# Side-chain replacements at a nanobody interface with elongation factor 1-beta

The target is elongation factor 1-beta from Candidatus Pacearchaeota, and the sequence used may represent one domain of it. The site consists of several strands, their adjoining loops and the edge of a helix. The binder is a nanobody (VHH). All structures and binding effects described here are predicted by computation, and none is measured.

Target sequence: MIIAQLKVMPSSPEDDLTKIESNVTKKLEELEAKLHKNERQPIAFGLNALIFTILWPDKRSLDIVEEEIAKIDNVQSAEIIDARRAVG

Starting nanobody: EVQLVESGGGLVQTGGSLRLSCTASGSDYKVIVEGWYRQVPGTQYELVAGIFKTGLILYEDSVKGRFTISRDNAKNTLYLQMNSLKPEDTGMYYCAGIFRGVGGVSWGQGTQVTVSS

Predicted complex (target, then binder):
């Protein structure tokens, strides 16, 4: 298992963060990622990054996560910013 | 990486005007938002104005109607036109931006604006 952090940037500070979080969570479930937690990180200009910590199978590429999450409405970008092998 | 370089700061009397410029350079990058922050030493950074790739423009309440943010894409330059300057506008003005494919916020070195009575 890999523990990964997905950073999602909204398109605008006016976007409904709760709606984006819901849509990302649903897509992650469809991709068979296990959501551990998500949090909001204030950045600048009124934008919040949405950070999703997920468990992911060792042998599957994380590229599909970035690609599919970036297609969601009001998502400007989606990027895996950390990936580590889970111990235990 | 994106480098941001500010210019145009200086000393001006109350009621005067200044135009700040910020030139961005670096690898191929796509803007999410660019803008200006300011700081009086020993205080927190304050958002002054921002312009999003989507066209959304933000201003801090105390500068609305006096400051205008704009961008010249041909020159890859961000501007802040500051009119009707007041002593409380004194501070270090920083160009800042969030760019796709670049982690975090990119900051310039700052340019000093001093407004005297």
């Amino acid at each position: 298992m890999i523990i990964a952090q997905l950073k999602v940037m909204p398109s605008s500070p006016e976007d409904d963060l709760t709606k984006i979080e819901s849509n990302v969570t649903k897509k992650l479930e469809e991709l068979e990622a296990k959501l551990h937690k998500n949090e909001r990180q204030p950045i600048a200009f009124g934008l919040n990054a949405l950070i999703f910590t997920i468990l992911w199978p060792d042998k599957r590429s994380l590229d599909i996560v970035e690609e599919e999450i970036a297609k969601i409405d009001n998502v400007q970008s989606a990027e895996i910013i950390d990936a580590r092998r889970a111990v235990g | 990486e994106v480098q941001l370089v500010e210019s145009g700061g200086g000393l001006v009397q109350t009621g005067g005007s200044l135009r700040l410029s910020c030139t961005a350079s670096g690898s191929d990058y796509k803007v999410i938002v660019e803008g200006w922050y300011r700081q009086v030493p020993g205080t927190q950074y304050e958002l002054v104005a921002g312009i999003f790739k989507t066209g959304l423009i933000l201003y801090e309440d105390s500068v609305k109607g006096r400051f205008t943010i704009s961008r010249d894409n041909a020159k890859n330059t961000l501007y802040l036109q500051m009119n009707s300057l007041k002593p409380e506008d004194t501070g270090m003005y920083y160009c800042a931006g969030i760019f796709r494919g670049v982690g975090g916020v990119s900051w310039g070195q700052g340019t000093q604006v001093t407004v005297s009575s």

Residues are numbered sequentially along each chain, without an antibody numbering scheme. In the starting design, the nanobody's Val33, Tyr37, Leu47, Phe52, Ala96 and Ile98 surround target Phe45, and Tyr37 also hydrogen-bonds to its backbone. CDR2 reaches target Pro13 and Glu14, while CDR1 meets target Gln76. Each variant carries one nanobody replacement and is compared with the current lead, the best design up to that point.

## Around target Phe45 and the Pro13 loop

G35N, in CDR1, makes the nanobody far less likely to bind, by the model. Gly35 only grazes target Phe45, and with asparagine there the complex has no reliable predicted arrangement. Glycine has no side chain, so a plausible reading is that the added atoms take space the target's ring needs.

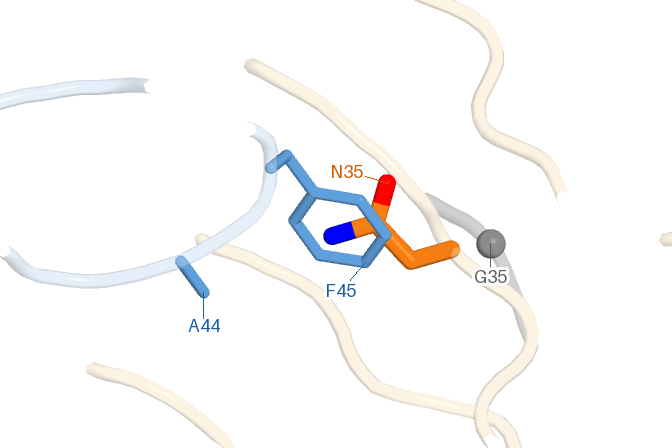
G35N laid onto the earlier design's pose near target Ala44 and Phe45, with the old side chain in gray, the new one in orange and target residues in blue. The close-ups each come from a single predicted structure, whose polar contacts are dashed; the description keeps to bonds found in a majority of the models.

With A96Y, in CDR3, the modelled likelihood of binding also falls sharply. The methyl group of Ala96 rests against target Phe45, whereas the tyrosine variant cannot be placed with confidence. A large aromatic side chain probably overfills a space that suits alanine.

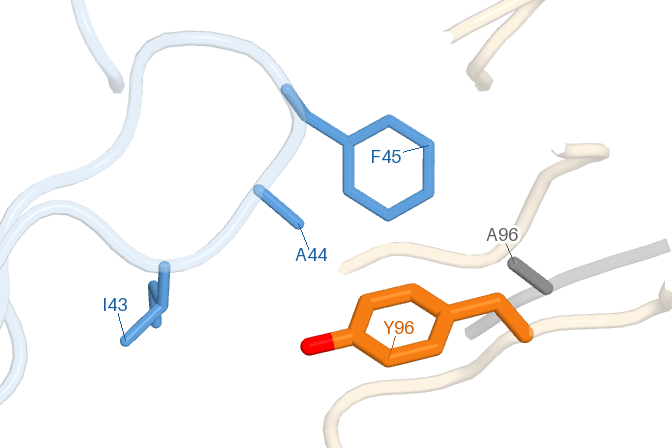
A96Y beside target Ile43, Ala44 and Phe45.

The CDR2 replacement L56N is less likely to bind in the model. Leu56 lies against target Pro13 and Glu14, but asparagine merely brushes Ser11 and Ser12. Exchanging a hydrocarbon side chain for a polar amide seems to give up useful nonpolar packing on the proline ring.

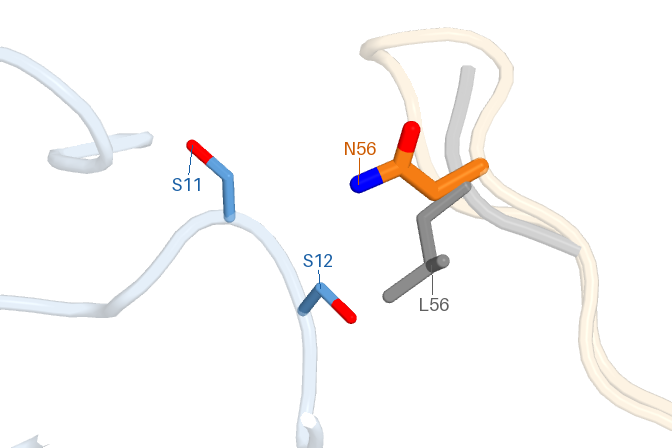
L56N near target Ser11 and Ser12, with the old binder laid onto the new pose.

I98P leaves the design much less likely to bind, according to the model. Ile98 in CDR3 covers target Ile43, Ala44 and Phe45, and the proline variant has no dependable pose. Proline has a shorter reach, lacks a backbone NH and restricts the chain, so lost packing and a distorted CDR3 could both contribute.

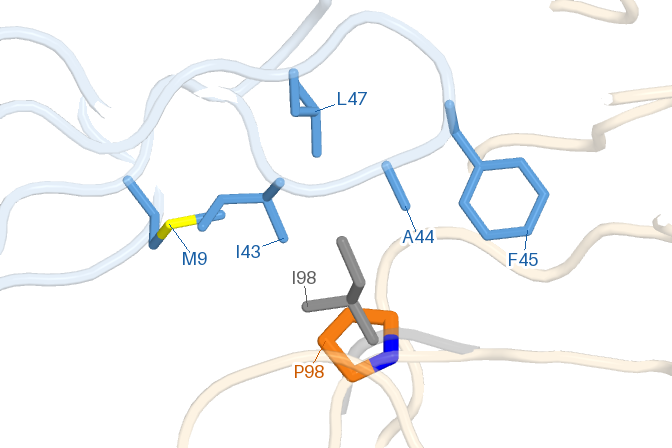
I98P laid onto the earlier design's pose, with target Met9, Ile43, Ala44, Phe45 and Leu47.

## CDR1 and the surface near target Gln76

I32T leaves the predicted likelihood of binding about the same. Both isoleucine and threonine sit against target Gln76. The two share a branched shape near the backbone, which may be all this polar neighbour requires. The starting design remains the current lead.

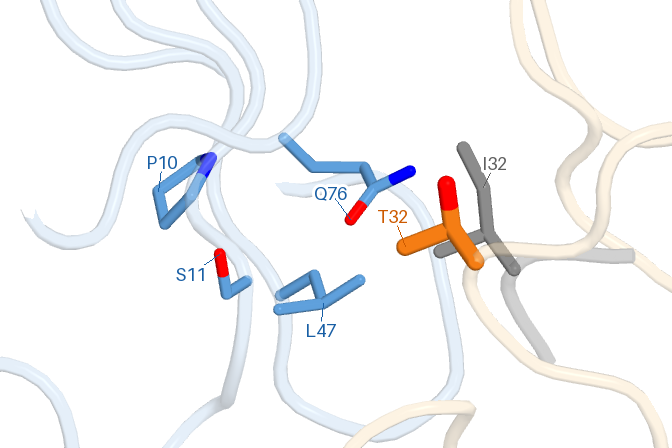
I32T with target Pro10, Ser11, Leu47 and Gln76.

G35M, a second replacement at position 35, is far less likely to bind by the model's estimate. The light contact between Gly35 and target Phe45 gives way to a complex with no trustworthy pose. Methionine is flexible and nonpolar yet fares as poorly as asparagine, which points to size more than polarity.

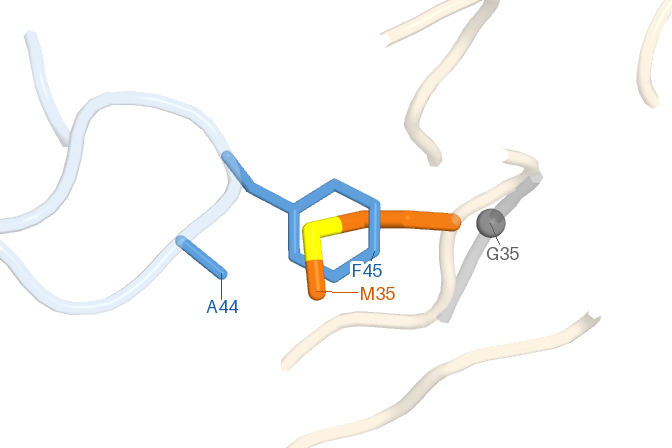
G35M laid onto the earlier design's pose near target Ala44 and Phe45.

K53A, in CDR2, makes binding more likely in the model and becomes the current lead. Lys53 has no stable contact with the target, and alanine just reaches Gln76. The larger changes occur in CDR3, where Ile98 adds packing on target Met9 and the Gly101 backbone gains a hydrogen bond to target Glu79. Removing a long, charged side chain may let the nanobody settle more closely, although the contacts do not establish this.

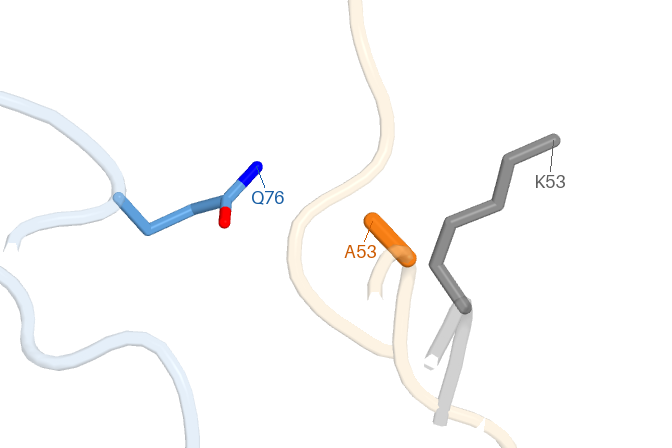
K53A next to target Gln76.

On this new background, V31E has no appreciable effect on how likely the model finds binding. Valine and glutamate alike only skim target Gln76, and nanobody Ile98 registers packing on target Ala44. This CDR1 position appears peripheral enough to accept a charge, but the replacement is not kept.

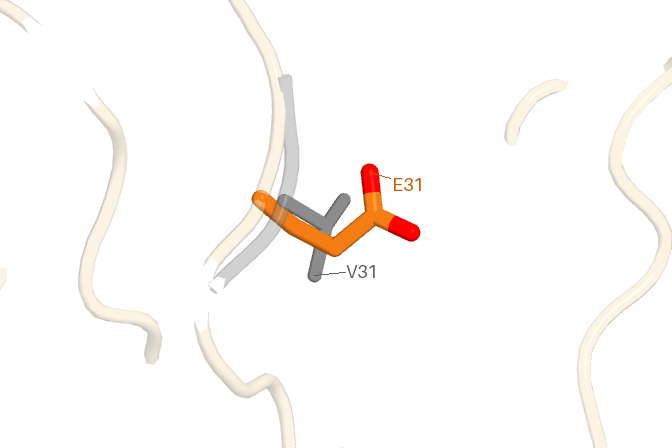
V31E, with no target residue close enough to be drawn.

## CDR2 and the interface margin

F52L lowers the modelled chance of binding. Phe52 in the current lead packs against target Ser12, Pro13 and Leu47, while leucine makes only glancing contact with Ser11, Ser12 and Gln76. Its nanobody neighbours rearrange: Thr54 moves from target Ser11 to Gln76, Leu56 moves from Pro13 to Ser12, Ile32 loses Gln76, and Val33 gains target Leu47. Leucine is hydrophobic too, so the result suggests a need for the reach and flat face of an aromatic ring.

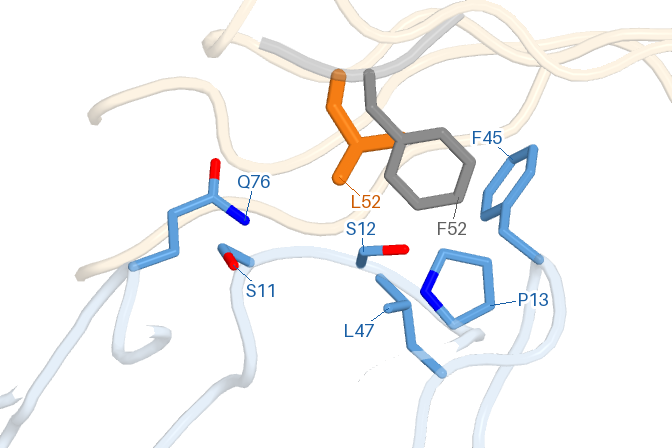
F52L among target Ser11, Ser12, Pro13, Phe45, Leu47 and Gln76.

The G50Y variant is predicted to be far less likely to bind. Like Gly35, Gly50 in CDR2 sits just within reach of target Phe45, and tyrosine there leaves the model unable to settle on a complex. This glycine probably also provides clearance for the target's ring.

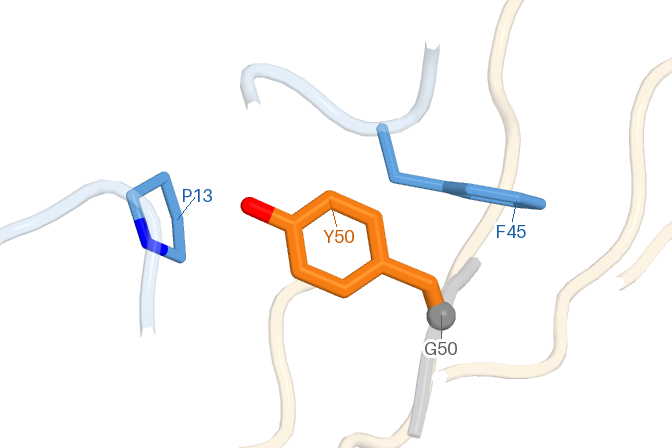
G50Y near target Pro13 and Phe45.

G104D, in CDR3, is about as likely to bind as the current lead, by the model. Gly104 lightly touches target Lys7. Aspartate could in principle pair with that lysine, but it makes no lasting target contact, and the nanobody's Gly103 backbone hydrogen-bonds to Lys7 instead. The replacement is not carried forward.

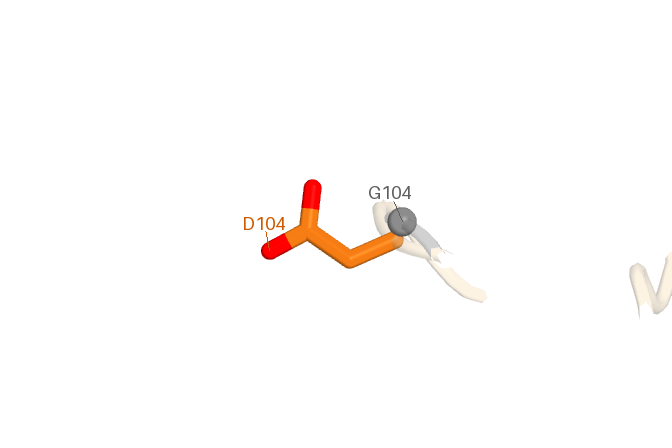
G104D, which has no target residue near enough to show.

T54I raises the predicted likelihood of binding and joins K53A in the current lead. Threonine and isoleucine at this CDR2 position both rest on target Ser11, and nanobody Ile98 picks up target Ala44. The larger nonpolar side chain may cover the loop better. However, the same Ile98 contact appears with V31E without benefit, so the contacts do not fully explain the gain.

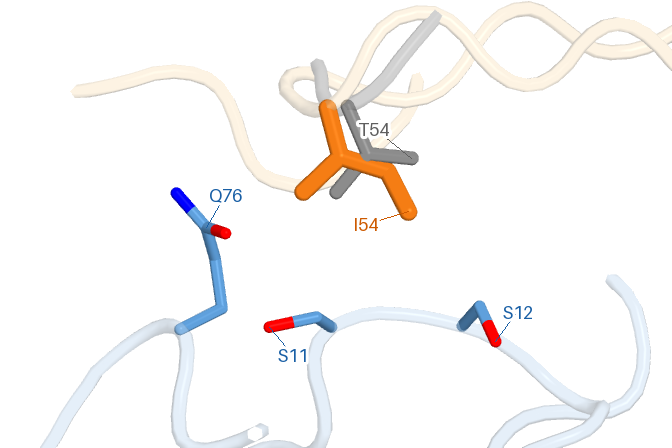
T54I with target Ser11, Ser12 and Gln76.

With F52Y, the nanobody is more likely to bind, by the model, and this variant becomes the current lead. Tyrosine keeps the ring's packing on target Pro13, Phe45 and Leu47, gives up Ser12, and adds a hydrogen bond to the Phe45 backbone. Elsewhere on the nanobody, Val33 gains target Leu47, Ala53 packs against Gln76, and Leu58 replaces Leu56 on Pro13. Taken with F52L, this suggests that the ring supplies the fit and the hydroxyl adds a polar anchor.

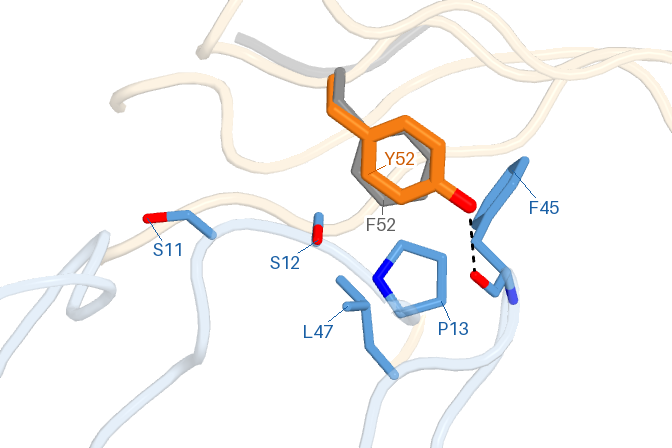
F52Y among target Ser11, Ser12, Pro13, Phe45 and Leu47.

## Position 35 and the CDR3 loop

G35F makes the current lead much less likely to bind in the model. Glycine's slight contact with target Phe45 is again replaced by an unresolved complex. Polar, flexible and aromatic side chains all give this outcome, consistent with a lack of room at position 35.

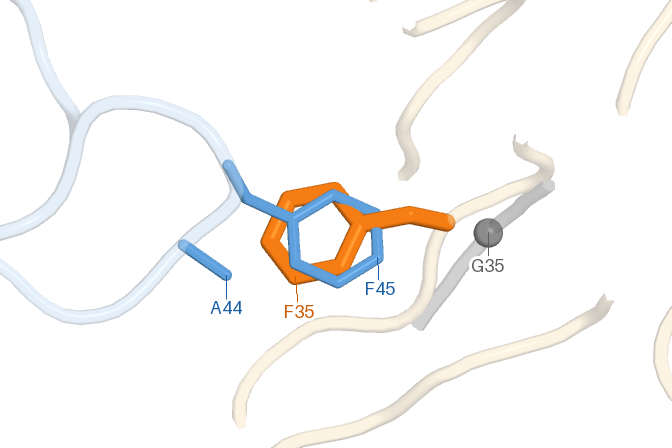
G35F laid onto the earlier design's pose near target Ala44 and Phe45.

For R100K, the computed likelihood of binding is essentially unchanged. Arg100 forms a salt bridge with target Glu66, packs on Ser77 and Glu79, and hydrogen-bonds to the Ala78 backbone. Lysine keeps the positive charge but retains only the Ser77 contact. The contacts do not explain why this loss costs so little, and arginine stays in the current lead.

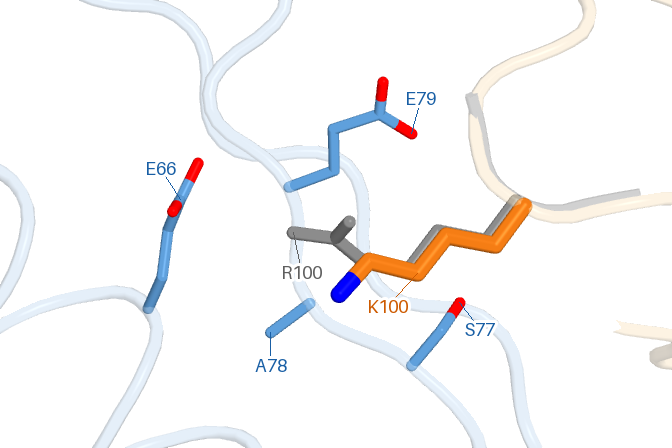
R100K with target Glu66, Ser77, Ala78 and Glu79.

G103P likewise leaves the nanobody neither more nor less likely to bind, by the model. Neither residue contacts the target consistently, although nanobody Val105 loses its packing on target Ile43. This part of CDR3 seems to tolerate a stiffer backbone, in contrast to position 98. The replacement is not retained.

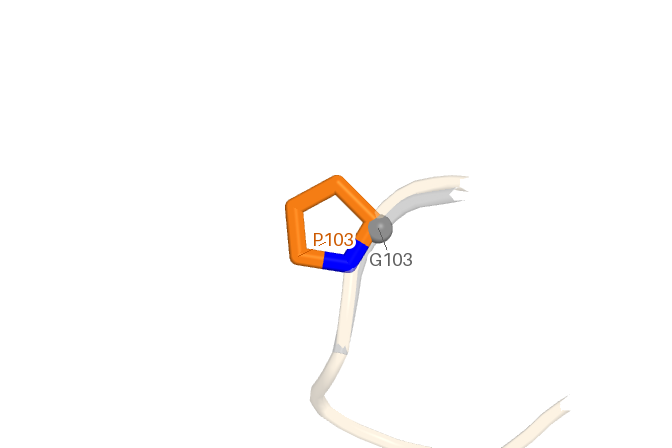
G103P, with no target residue within drawing range.

## The assembled interface

The best design overall carries F52Y, K53A and T54I, three adjacent replacements in CDR2. By the model, it is far more likely to bind than the starting nanobody, and its interface is predicted with confidence.

Final nanobody: EVQLVESGGGLVQTGGSLRLSCTASGSDYKVIVEGWYRQVPGTQYELVAGIYAIGLILYEDSVKGRFTISRDNAKNTLYLQMNSLKPEDTGMYYCAGIFRGVGGVSWGQGTQVTVSS

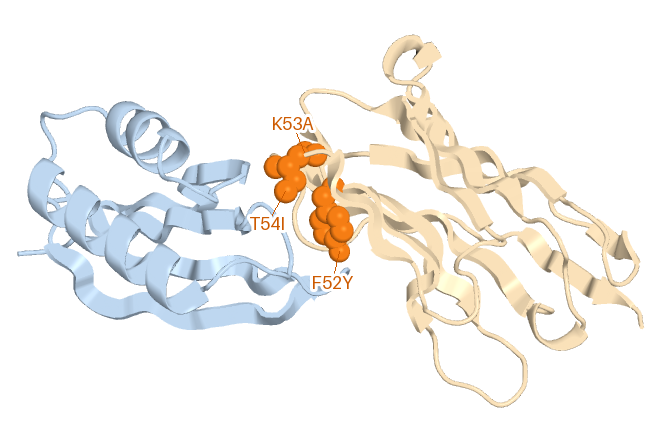
The whole final complex, with the target in pale blue, the binder in pale orange and the side chains that differ from the start as orange spheres.

## What the predictions favor against this target

The predictions favor a close-fitting, largely nonpolar pocket for target Phe45. Nanobody Val33, Tyr37, Leu47, Tyr52, Ala96 and Ile98 line it, and both tyrosines hydrogen-bond to the Phe45 backbone. Open space appears as important as contact, with glycine preferred at positions 35 and 50 and alanine at 96. Isoleucine suits position 98, where it spans target Met9, Ile43, Ala44 and Phe45.

Along the target loop from Ser11 to Pro13, the model prefers an aromatic residue at nanobody position 52, with tyrosine the best of those tried. It also favors alanine over lysine at 53, isoleucine over threonine at 54, and leucine over asparagine at 56.

The margins are more permissive. Nanobody positions 31, 32, 103 and 104 each accept the replacement tried without predicted gain or loss. Arg100 makes polar contacts with target Glu66 and Ala78, but lysine serves about as well.

The changes to avoid, on these predictions, are added bulk around target Phe45, proline at nanobody position 98, loss of the ring at 52, and a short polar side chain at 56.